Sequence changes in a nanobody against a cyanobacterial acetyltransferase

The target is an acetyltransferase from Cyanophyceae, and the sequence used may be only one of its domains: MSETLKANTSVPTTQEKEIEEVIKGLEQYRERIINETLEQAKKVKIPKAKAMANLEQHPELSKIDQALNELRSATQHQMR
The starting design is a nanobody, numbered here sequentially along its chain: EVQLVESGGGLVQAGGSLRLSCVASGIDIDSDILAWYRQPPGNERDWVATILGDIPFYADSVKGRFTVSRDNAKNTLYLQMNSLEPEDTATYYCWDVRRAIWGQGTLVTVSS

Folding the sequences together gives this model.
């Protein structure tokens, strides 16, 4: 077993800034999708409840939310 | 063992273009979160772009000029850099975000 595995288990503590920058980019994109969907729903008079249901099925949001959950967990481990 | 190896850097005149490559081994990049970062001389590492699956994200300073993409058959991440400016001078790194693995970097120098 290499000394590298013992030292940091392949997650260096100095990457928190970079991980947070990726998280911010994902959060901004997520917010844009939500805002655009709700604004379009207003324009064509789709009820908010239906627009929210459509967002639950948005394929990009599902991928983004999974990635955010994973990255936020990694950030918490690094803060220890 | 997972490795990322960047190439394609060099000297280019302002207004020019370069395409950087990041060849991955030991993983399929198909489903990973991959990023490009750059470190200008004497400065901190700055975010450039992220790709999540097929979804690209860009820093404001590079939007419209840079395009991140990948070729799954070659297991390679690309950064197409157009309309280069002297401020783009930096060492460019690719990063496997989930695995916290960085490449060794490729130097891009943009002269006026």
């Amino acid at each position: 077993m290499s000394e590298t595995l013992k030292a940091n288990t392949s997650v260096p503590t100095t990457q928190e800034k970079e991980i947070e920058e990726v998280i911010k980019g994902l959060e901004q994109y997520r917010e844009r999708i939500i805002n655009e969907t709700l604004e379009q729903a207003k324009k064509v008079k789709i009820p908010k409840a239906k627009a929210m249901a459509n967002l639950e099925q948005h394929p990009e949001l599902s991928k983004i939310d999974q990635a955010l959950n994973e990255l936020r967990s990694a950030t918490q481990h690094q803060m220890r | 063992e997972v490795q990322l190896v960047e190439s394609g850097g060099g000297l280019v005149q302002a207004g020019g273009s370069l395409r950087l490559s990041c060849v991955a081994s030991g993983i399929d990049i198909d489903s990973d979160i991959l990023a490009w970062y750059r470190q200008p001389p004497g400065n901190e590492r700055d975010w450039v772009a992220t790709i999540l699956g097929d979804i690209p994200f860009y820093a404001d300073s590079v939007k419209g000029r840079f395009t991140v993409s990948r070729d799954n058959a070659k297991n390679t991440l690309y950064l197409q850099m157009n309309s280069l400016e002297p401020e783009d001078t930096a060492t460019y790194y690719c990063w496997d975000v989930r695995r916290a693995i960085w490449g060794q970097g490729t130097l891009v120098t943009v002269s006026s």
The effect of each sequence change is inferred from how a structure prediction model rates the resulting interface, so structures and outcomes alike are computed, not measured.

Trial 1 makes four changes to the starting design, which is the first working design. In CDR2, tyrosine goes in place of Ile55, which packs against the target's Tyr29 and Glu60, and tyrosine in place of Phe57, which packs against Leu26 and Tyr29. In CDR3, asparagine goes in place of Trp95, which covers Gln15, Glu18 and Ile19, and tryptophan in place of Ala100, which makes only slight contact with Gln15. Computed against the working design, the set is negative for binding, so the working design stays. The model settles on no reliable pose, so the new contacts can't be read. One plausible cost is the loss of Trp95's broad aromatic surface, though four changes made together can't be separated.

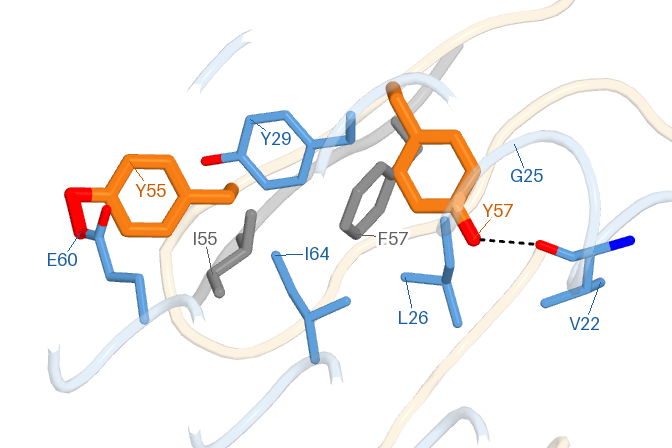
Close-up of tyrosine in place of Phe57 and of Ile55, old side chains gray and new ones orange, with the target's Leu26, Tyr29 and Glu60 among the residues in blue. Here and below, any dashes link polar atoms that lie close in one sampled model; the description keeps to bonds found in a majority of the models.

Trial 2 puts asparagine in place of Ile33 in CDR1, which packs on the target's Ala67 and Leu71, and tryptophan in place of Phe57, which sits against Leu26 and Tyr29. It is this pair that is being evaluated, and the resulting binder is predicted to be a far looser binder of the target than the working design, which is kept. Again no dependable pose emerges. Asparagine is polar where isoleucine meets two nonpolar side chains, which probably hurts, but the larger tryptophan may share the blame.

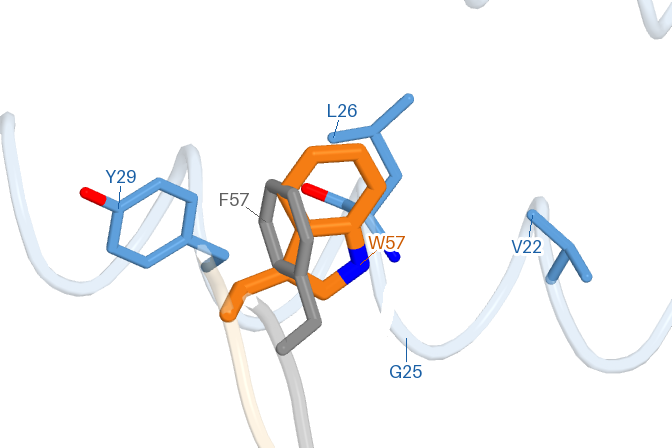
Close-up of tryptophan in place of Phe57, with the target's Val22, Gly25, Leu26 and Tyr29.

Trial 3 places glutamate at Ile33, proline in place of Thr50, leucine in place of Phe57 and leucine in place of Val97. Thr50, in CDR2, only grazes the target's Val22; Val97, in CDR3, packs on Leu71; Ile33 and Phe57 have the contacts already described. Honestly, the quadruple mutant looks like a large step backward in the prediction, and the working design is unchanged. The model offers no pose to trust. A negative charge facing Ala67 and Leu71 is the likeliest problem, but nothing here isolates it.

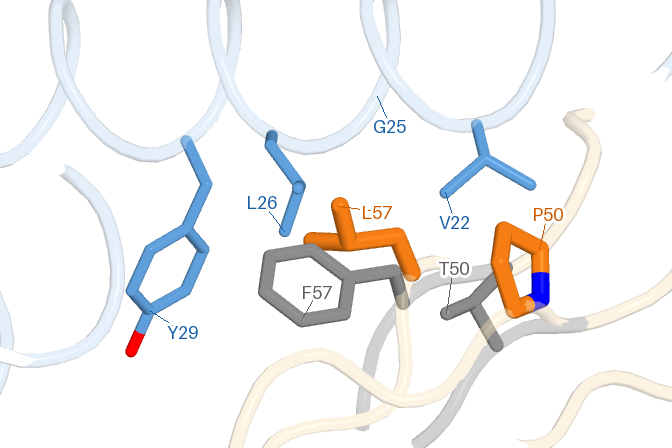
Close-up of leucine in place of Phe57 and proline in place of Thr50, the variant laid onto the earlier design's pose, with the target's Val22, Gly25, Leu26 and Tyr29.

Trial 4 puts tyrosine in place of Leu52 in CDR2, which packs on the target's Lys63, Ile64 and Ala67, and leucine in place of Ala100, the small CDR3 residue near Gln15. Carrying both changes, the binder forms a predicted interaction with the target that is stronger than that of the working design, and it becomes the new working design. The pose shifts. Tyr52 now packs on Leu26, Tyr29 and Ile64, and Leu100 packs on Gln15 and Ile19. Elsewhere Phe57 reaches Gly25, Arg98 reaches Ala67 and Trp102 hydrogen-bonds to Gln15, while Ile33 loses its packing. Leu100 gives a nonpolar side chain where alanine had little to offer, which may help; the credit still belongs to the pair.

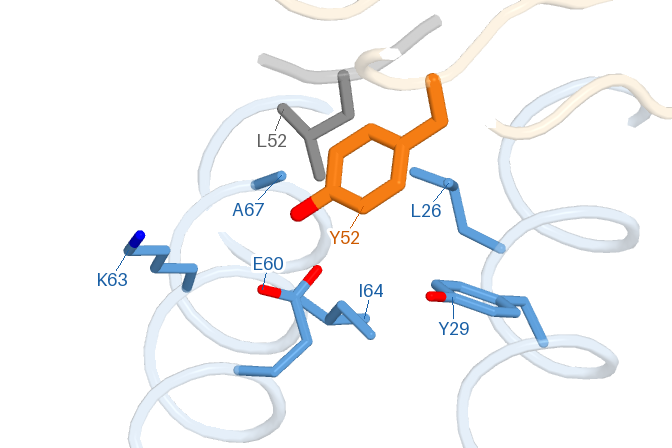
Close-up of tyrosine in place of Leu52, with the target's Leu26, Tyr29, Lys63, Ile64 and Ala67 among the residues drawn.

Trial 5 puts tyrosine in place of Phe57, which now packs on the target's Gly25, Leu26 and Tyr29, and methionine in place of Leu100, which packs on Gln15 and Ile19. Computed against the working design, the pair is strongly negative for binding, and it is not carried forward. Tyr57 does gain a side-chain hydrogen bond to the backbone of Val22, but gives up Tyr29. Met100 keeps its neighbors and adds Ala74 and a backbone hydrogen bond to Gln15. Meanwhile the binder's Tyr52 drops Leu26, Tyr29 and Ile64 for Ala67. That lost packing may be the cost; the contacts at the two changed positions don't explain so large a drop.

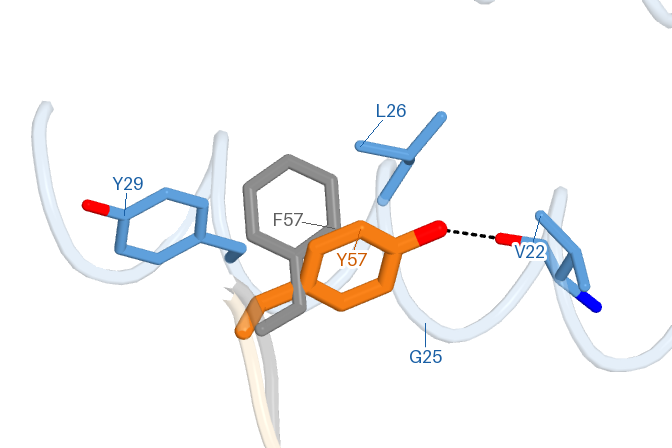
Close-up of tyrosine in place of Phe57, the old binder laid onto the new pose, with the target's Val22, Gly25, Leu26 and Tyr29.

Trial 6 stays in CDR2, with valine in place of Thr50, which brushes Val22, and leucine in place of Tyr52, which packs on the target's Leu26, Tyr29 and Ile64. It is this pair that is being evaluated, and the resulting binder is predicted to be a looser binder of the target than the working design, which stands. Val50 now packs on Val22, and Leu52 returns to Lys63, Ile64 and Ala67, while Arg98 loses Ala67. The new contacts look reasonable, so they don't explain the result.

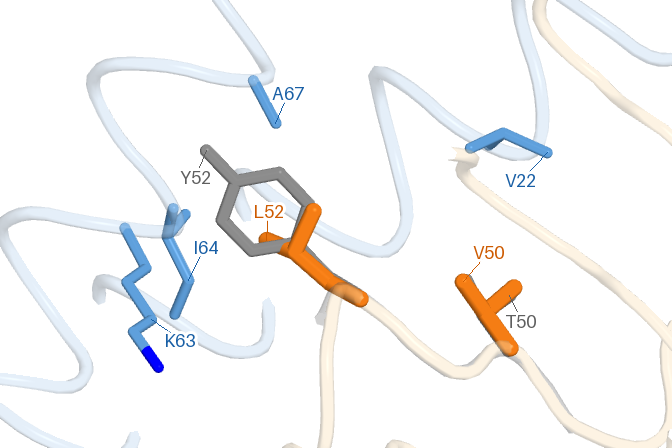
Close-up of leucine in place of Tyr52 and valine in place of Thr50, the old binder laid onto the new pose, with the target's Val22, Lys63, Ile64 and Ala67.

Trial 7 puts glutamine in place of Phe57 and leucine in place of Arg98. Phe57 has its packing on the target's Gly25, Leu26 and Tyr29; Arg98, in CDR3, packs on Ala67 and forms a salt bridge with Glu70. Honestly, the double mutant looks like a step backward by the model's estimate, and the working design is retained. Gln57 keeps only Tyr29, and Leu98 packs on Glu70 and Leu71. The pose moves, and Tyr52 loses Leu26 and Tyr29. Leucine has no charge to pair with Glu70, a likely part of the loss.

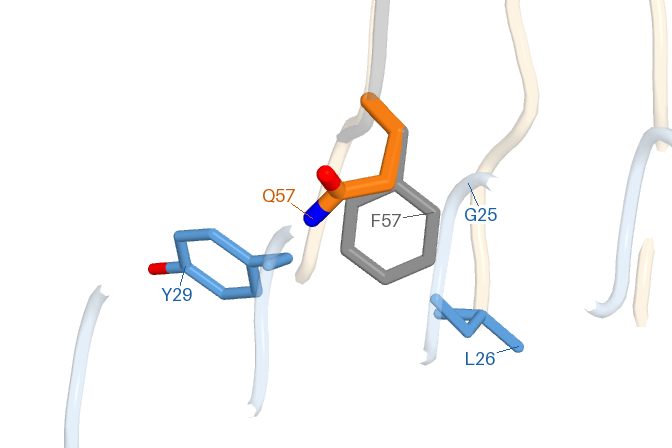
Close-up of glutamine in place of Phe57, the old binder laid onto the new pose, with the target's Gly25, Leu26 and Tyr29.

Trial 8 puts tyrosine in place of Ile55, which now packs on the target's Tyr29 alone, and alanine in place of Leu100, which packs on Gln15 and Ile19. Carrying these changes, the binder forms an interaction with the target that is predicted to be far weaker than that of the working design, which remains in place. No pose is reliable enough to show what replaces the old contacts. Alanine is simply too short to fill leucine's space, which may account for part of the loss.

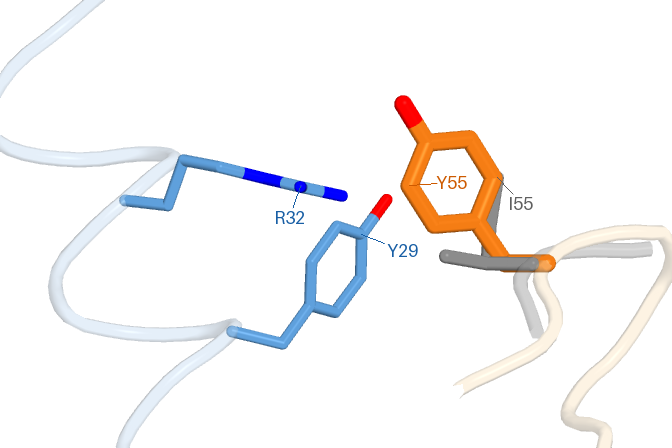
Close-up of tyrosine in place of Ile55, the variant laid onto the earlier design's pose, with the target's Tyr29 and Arg32.

Trial 9 changes two CDR3 residues: arginine in place of Trp95, and tyrosine in place of Leu100. Trp95 hydrogen-bonds to the target's Gln15 and packs on Gln15, Glu18, Ile19 and Val22; Leu100 packs on Gln15 and Ile19. Computed against the working design, the pair is strongly negative for binding and is set aside. The predicted pose is too uncertain to read. Arginine could in principle meet Glu18, but it gives up tryptophan's aromatic surface beside Ile19 and Val22, a probable cost.

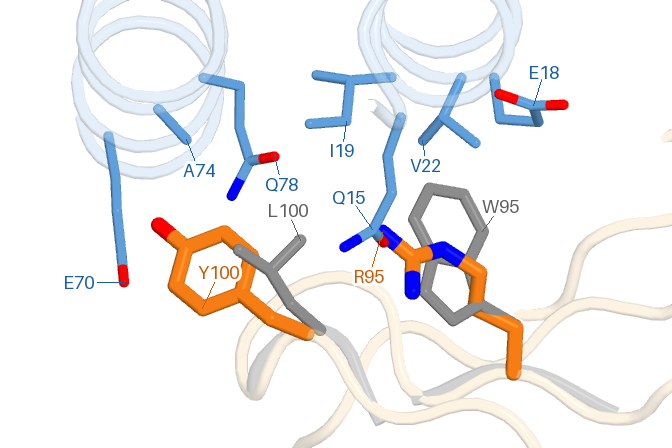
Close-up of arginine in place of Trp95 and tyrosine in place of Leu100, the variant laid onto the earlier design's pose, with the target's Gln15, Glu18, Ile19 and Val22 among the residues drawn.

Trial 10 puts methionine in place of Ile33, serine in place of Phe57 and tyrosine in place of Leu100. In this design Ile33 only skims the target's Val22, Leu26, Ala67 and Leu71; Phe57 and Leu100 keep the packing described above. It is this trio that is being evaluated, and the resulting binder is predicted to be a much looser binder of the target than the working design, which carries on. There is no trustworthy pose. Serine is small and polar, a poor stand-in for phenylalanine's packing, though the three effects can't be told apart.

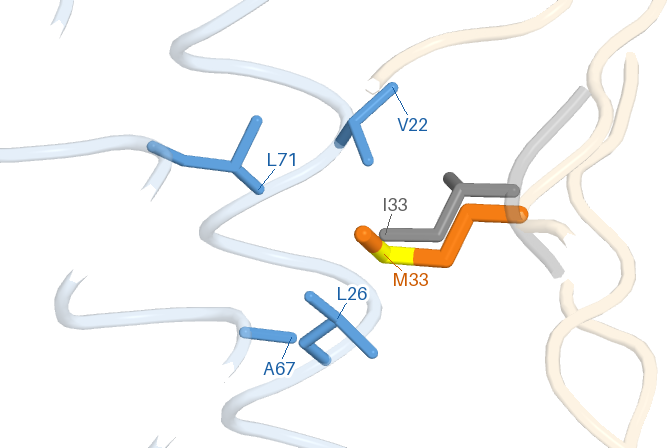
Close-up of methionine in place of Ile33, with the target's Val22, Leu26, Ala67 and Leu71.

Trial 11 puts leucine in place of Ile33, with its slight contacts, and leucine in place of Tyr52, which packs on the target's Leu26, Tyr29 and Ile64. Honestly, the double mutant looks like a wash in the prediction, and the working design is kept. Leu33 packs on Leu71, and Leu52 on Lys63, Ile64 and Ala67. Ile55 gains Glu60 and Phe57 gains Ile64, but Phe57 loses Gly25 and Trp95 loses Gln15. These gains and losses may roughly cancel.

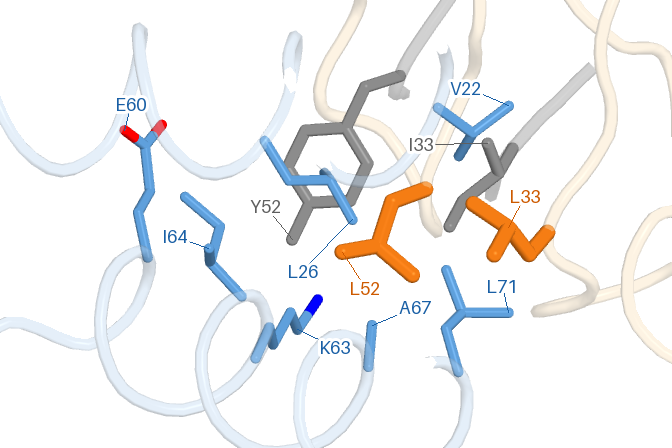
Close-up of leucine in place of Tyr52 and of Ile33, with the target's Leu26, Ile64, Ala67 and Leu71 among the residues drawn.

Trial 12 makes three changes in CDR2: leucine in place of Tyr52, glycine in place of Ile55, and valine in place of Phe57. Tyr52 packs on the target's Leu26, Tyr29 and Ile64, Ile55 on Tyr29, and Phe57 on Gly25, Leu26 and Tyr29. Carrying all three, the binder forms a predicted interaction with the target that is stronger than that of the working design, and it takes over as the working design. Leu52 packs on Leu26, Lys63 and Ile64, the backbone of Gly55 hydrogen-bonds to Tyr29, and Val57 keeps Gly25 and Tyr29. The pose shifts, Ile33 regains Ala67 and Leu71, and Trp47 packs on Glu21. Smaller side chains may let the loop sit better, but no single change can claim the gain.

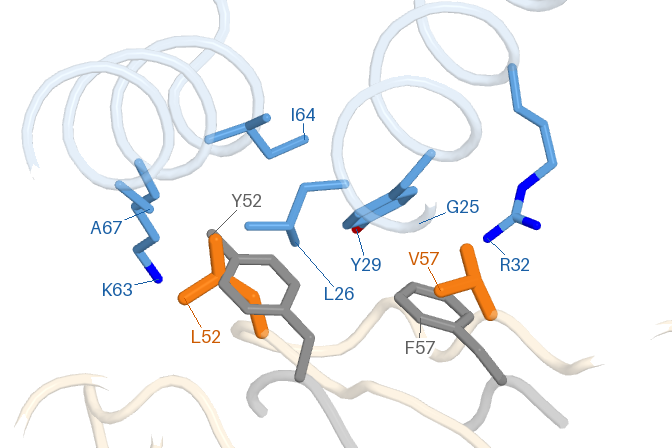
Close-up of leucine in place of Tyr52 and valine in place of Phe57, with the target's Gly25, Leu26, Tyr29 and Ile64 among the residues drawn.

Trial 13 puts valine in place of Thr50, glycine in place of Asp54 and threonine in place of Pro56. Thr50 lightly touches the target's Val22 and Leu26; Asp54 sits near Glu60, a like charge; Pro56 makes a backbone hydrogen bond to Arg32. Computed against the working design, the trio is flat for binding, and the working design does not change. Val50 packs on Gly25 and Leu26, Gly54 makes a backbone hydrogen bond to Glu60, and Thr56 keeps the one to Arg32. Removing a negative charge near Glu60 ought to help, yet the contacts don't say why the set gains nothing.

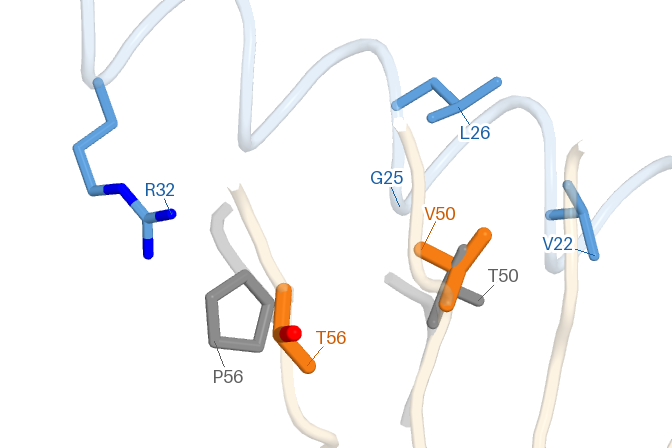
Close-up of valine in place of Thr50 and threonine in place of Pro56, with the target's Val22, Gly25, Leu26 and Arg32.

Trial 14 puts methionine in place of Leu52, leucine in place of Val57, tryptophan in place of Val97 and tyrosine in place of Leu100. Leu52 packs on the target's Leu26, Lys63 and Ile64, Val57 on Gly25 and Tyr29, Val97 on Val22 and Leu71, and Leu100 on Gln15 and Ile19. It is this foursome that is being evaluated, and the resulting binder is predicted to be a far looser binder of the target than the working design, which is left alone. The model finds no firm pose. The bulk of Trp97 and Tyr100 may not fit, but the combination hides which change matters most.

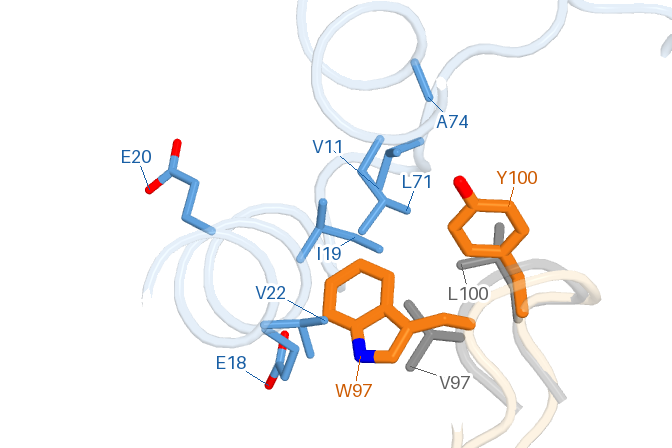
Close-up of tryptophan in place of Val97 and tyrosine in place of Leu100, the variant laid onto the earlier design's pose, with the target's Ile19, Val22, Leu71 and Ala74 among the residues drawn.

Trial 15 puts threonine in place of Asp28 and leucine in place of Ile33, both in CDR1, and valine in place of Thr50. Asp28 has no steady contact with the target, Ile33 packs on Ala67 and Leu71, and Thr50 only grazes Val22 and Leu26. Honestly, the triple mutant looks like a wash, as far as the model can tell, and the working design holds. Leu33 turns to Val22 and Leu26, Val50 touches lightly, and Thr28 still has no steady contact. Leu100 gains Leu5 while Val97 loses Leu71, one nonpolar contact traded for another.

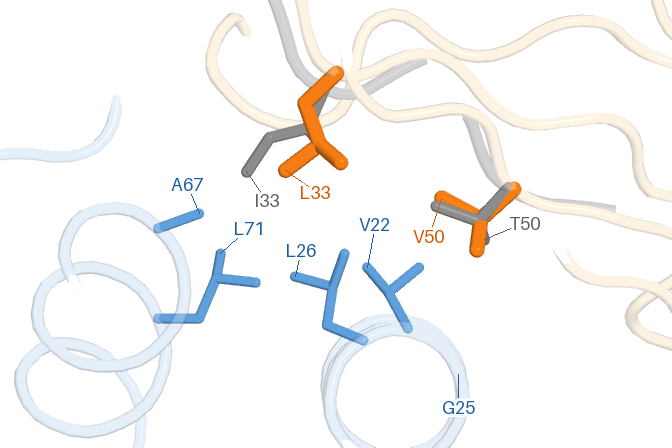
Close-up of leucine in place of Ile33 and valine in place of Thr50, with the target's Val22, Leu26, Ala67 and Leu71 among the residues drawn.

Trial 16 puts alanine in place of Asp32 in CDR1, which has no steady contact with the target, leucine in place of Ile33, glycine in place of Asp54 and threonine in place of Pro56. Ile33 packs on Ala67 and Leu71, Asp54 lies near the like-charged Glu60, and Pro56 makes its backbone hydrogen bond to Arg32. Carrying the four changes, the binder forms a predicted interaction with the target that is stronger than that of the working design, and it becomes the working design. Leu33 packs on Val22 and Leu26, Gly54 makes a backbone hydrogen bond to Glu60, and Thr56 keeps Arg32. Glu44 also packs on Lys17, and Thr50 on Leu26. Relief of the charge clash at Glu60 may contribute, but it did not suffice in trial 13, and the role of Ala32 isn't visible in the contacts.

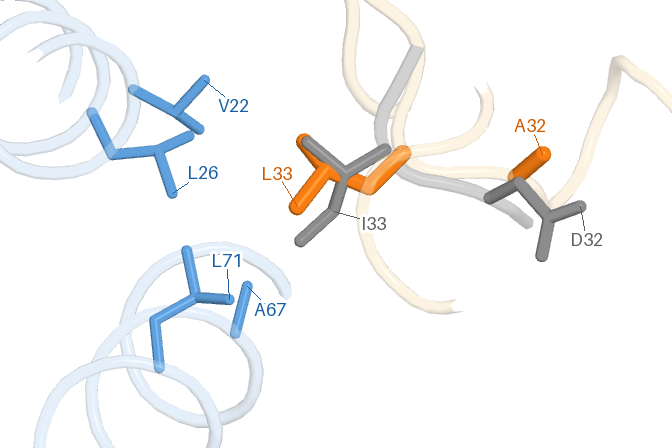
Close-up of leucine in place of Ile33 and alanine in place of Asp32, with the target's Val22, Leu26, Ala67 and Leu71.

Trial 17 puts phenylalanine in place of Leu33, aspartate in place of Gly55, isoleucine in place of Val57 and phenylalanine in place of Arg98. Leu33 packs on the target's Val22 and Leu26; Gly55 makes a backbone hydrogen bond to Tyr29; Val57 packs on Gly25, Gln28 and Tyr29; Arg98 has a backbone-to-backbone hydrogen bond with Leu5 and a salt bridge with Glu70. Computed against the working design, the set is strongly negative for binding and is dropped. Phe33 and Phe98 still pack, on Ala67 and Leu71 among others, and Ile57 packs on Leu26 and Tyr29. But Asp55 lies near Glu60, and Phe98 can't form the salt bridge, so unfavorable charge is a likely factor.

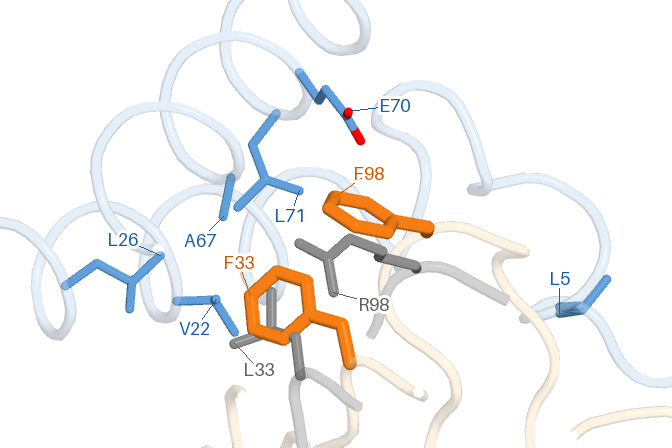
Close-up of phenylalanine in place of Arg98 and of Leu33, with the target's Leu5, Val22, Leu26, Glu70 and Leu71 among the residues drawn.

Trial 18 puts tryptophan in place of Gly53 in CDR2, which hardly meets the target's Glu60 and Lys63, and tyrosine in place of Val97, which packs on Val22 and Leu71. It is this pair that is being evaluated, and the resulting binder is predicted to be a much looser binder of the target than the working design, which is kept. Trp53 packs on Lys63 and Ile64, and Tyr97 holds the same two residues as valine. The pose shifts, however, and Leu33 and Thr50 lose Leu26 while Trp47 loses Gly25. The added bulk may push the binder out of its better position.

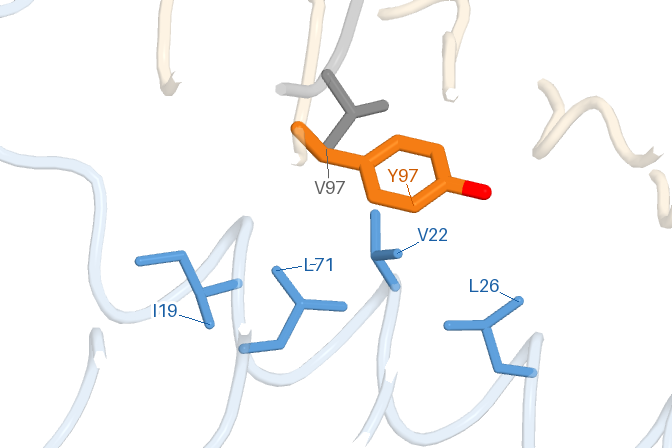
Close-up of tyrosine in place of Val97, with the target's Ile19, Val22, Leu26 and Leu71.

Trial 19 puts asparagine in place of Gly55, glycine in place of Val97 and glutamate in place of Arg99. Gly55 has its backbone hydrogen bond to the target's Tyr29, Val97 packs on Val22 and Leu71, and Arg99, in CDR3, lightly touches Ser2, Glu3 and Thr4. Honestly, the triple mutant looks like a big step backward in the model's view, and the working design stays. Asn55 hydrogen-bonds to Tyr29 and Glu60, yet Gly97 scarcely meets Leu71 and Glu99 has no steady contact. Glycine has no side chain to fill valine's place, which probably matters here.

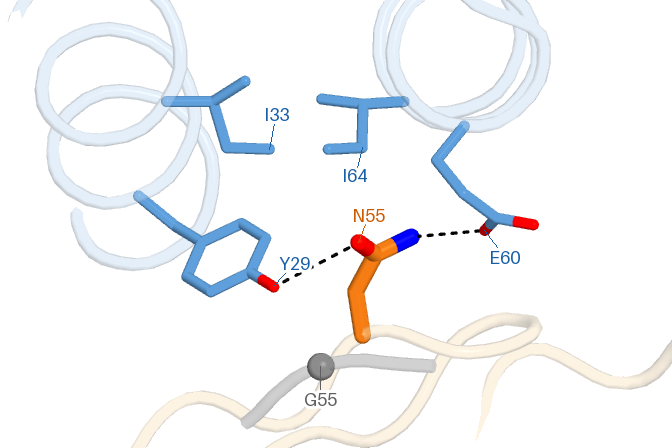
Close-up of asparagine in place of Gly55, with the target's Tyr29, Ile33, Glu60 and Ile64.

The best design overall is the one from trial 16, predicted to bind far better than the start. It differs by alanine at 32, leucine at 33, glycine at 54 and 55, threonine at 56, valine at 57 and leucine at 100; position 52 is leucine again. Its sequence is: EVQLVESGGGLVQAGGSLRLSCVASGIDIDSALLAWYRQPPGNERDWVATILGGGTVYADSVKGRFTVSRDNAKNTLYLQMNSLEPEDTATYYCWDVRRLIWGQGTLVTVSS

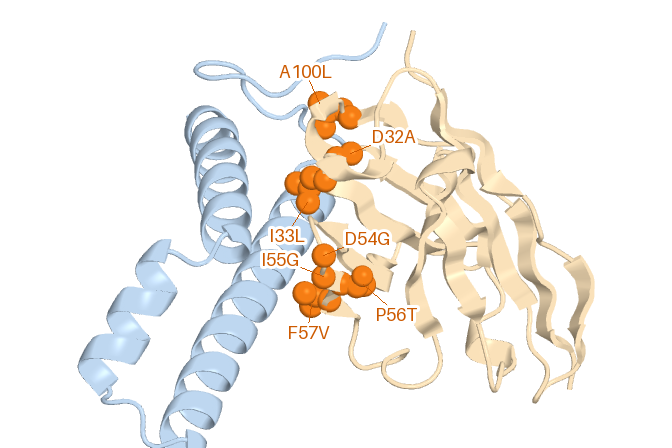
The whole final complex, target pale blue and binder pale orange, with the side chains that differ from the start as orange spheres.

What the predictions favor is a nonpolar center with polar contacts around it. Leu33, Leu52, Val57 and Val97 cover the target's Val22, Gly25, Leu26, Ile64 and Leu71. Position 33 seems to want a nonpolar side chain of moderate size: sets with asparagine, glutamate, methionine or phenylalanine there all fall far behind. Valine suits 57 in this setting, and every other residue tried there came in a losing set. At 97, leucine, tryptophan, tyrosine and glycine all appear in sets that lose heavily, so valine is worth keeping. Position 52 accepts leucine or tyrosine, depending on its surroundings.

In CDR3, Trp95 and Leu100 serve the patch around Gln15, Ile19 and nearby residues. Replacing the tryptophan with asparagine or arginine goes with losses, as does replacing the leucine with alanine, methionine or tyrosine. Arg98 pairs with Glu70, and both uncharged replacements come in weaker sets.

Near Glu60 and Tyr29, glycines at 54 and 55 allow backbone hydrogen bonds, and it seems wise to keep acidic residues away from Glu60. The framework residues Tyr37 and Arg45 bond with Glu18, Glu21 and Lys17, but were never varied, so their importance is untested. Things to avoid, then, are charge or polarity at 33, extra bulk at 97, and trading Trp95 or Arg98 away. Most of these changes were tried together, so each lesson is a lean, not a proof.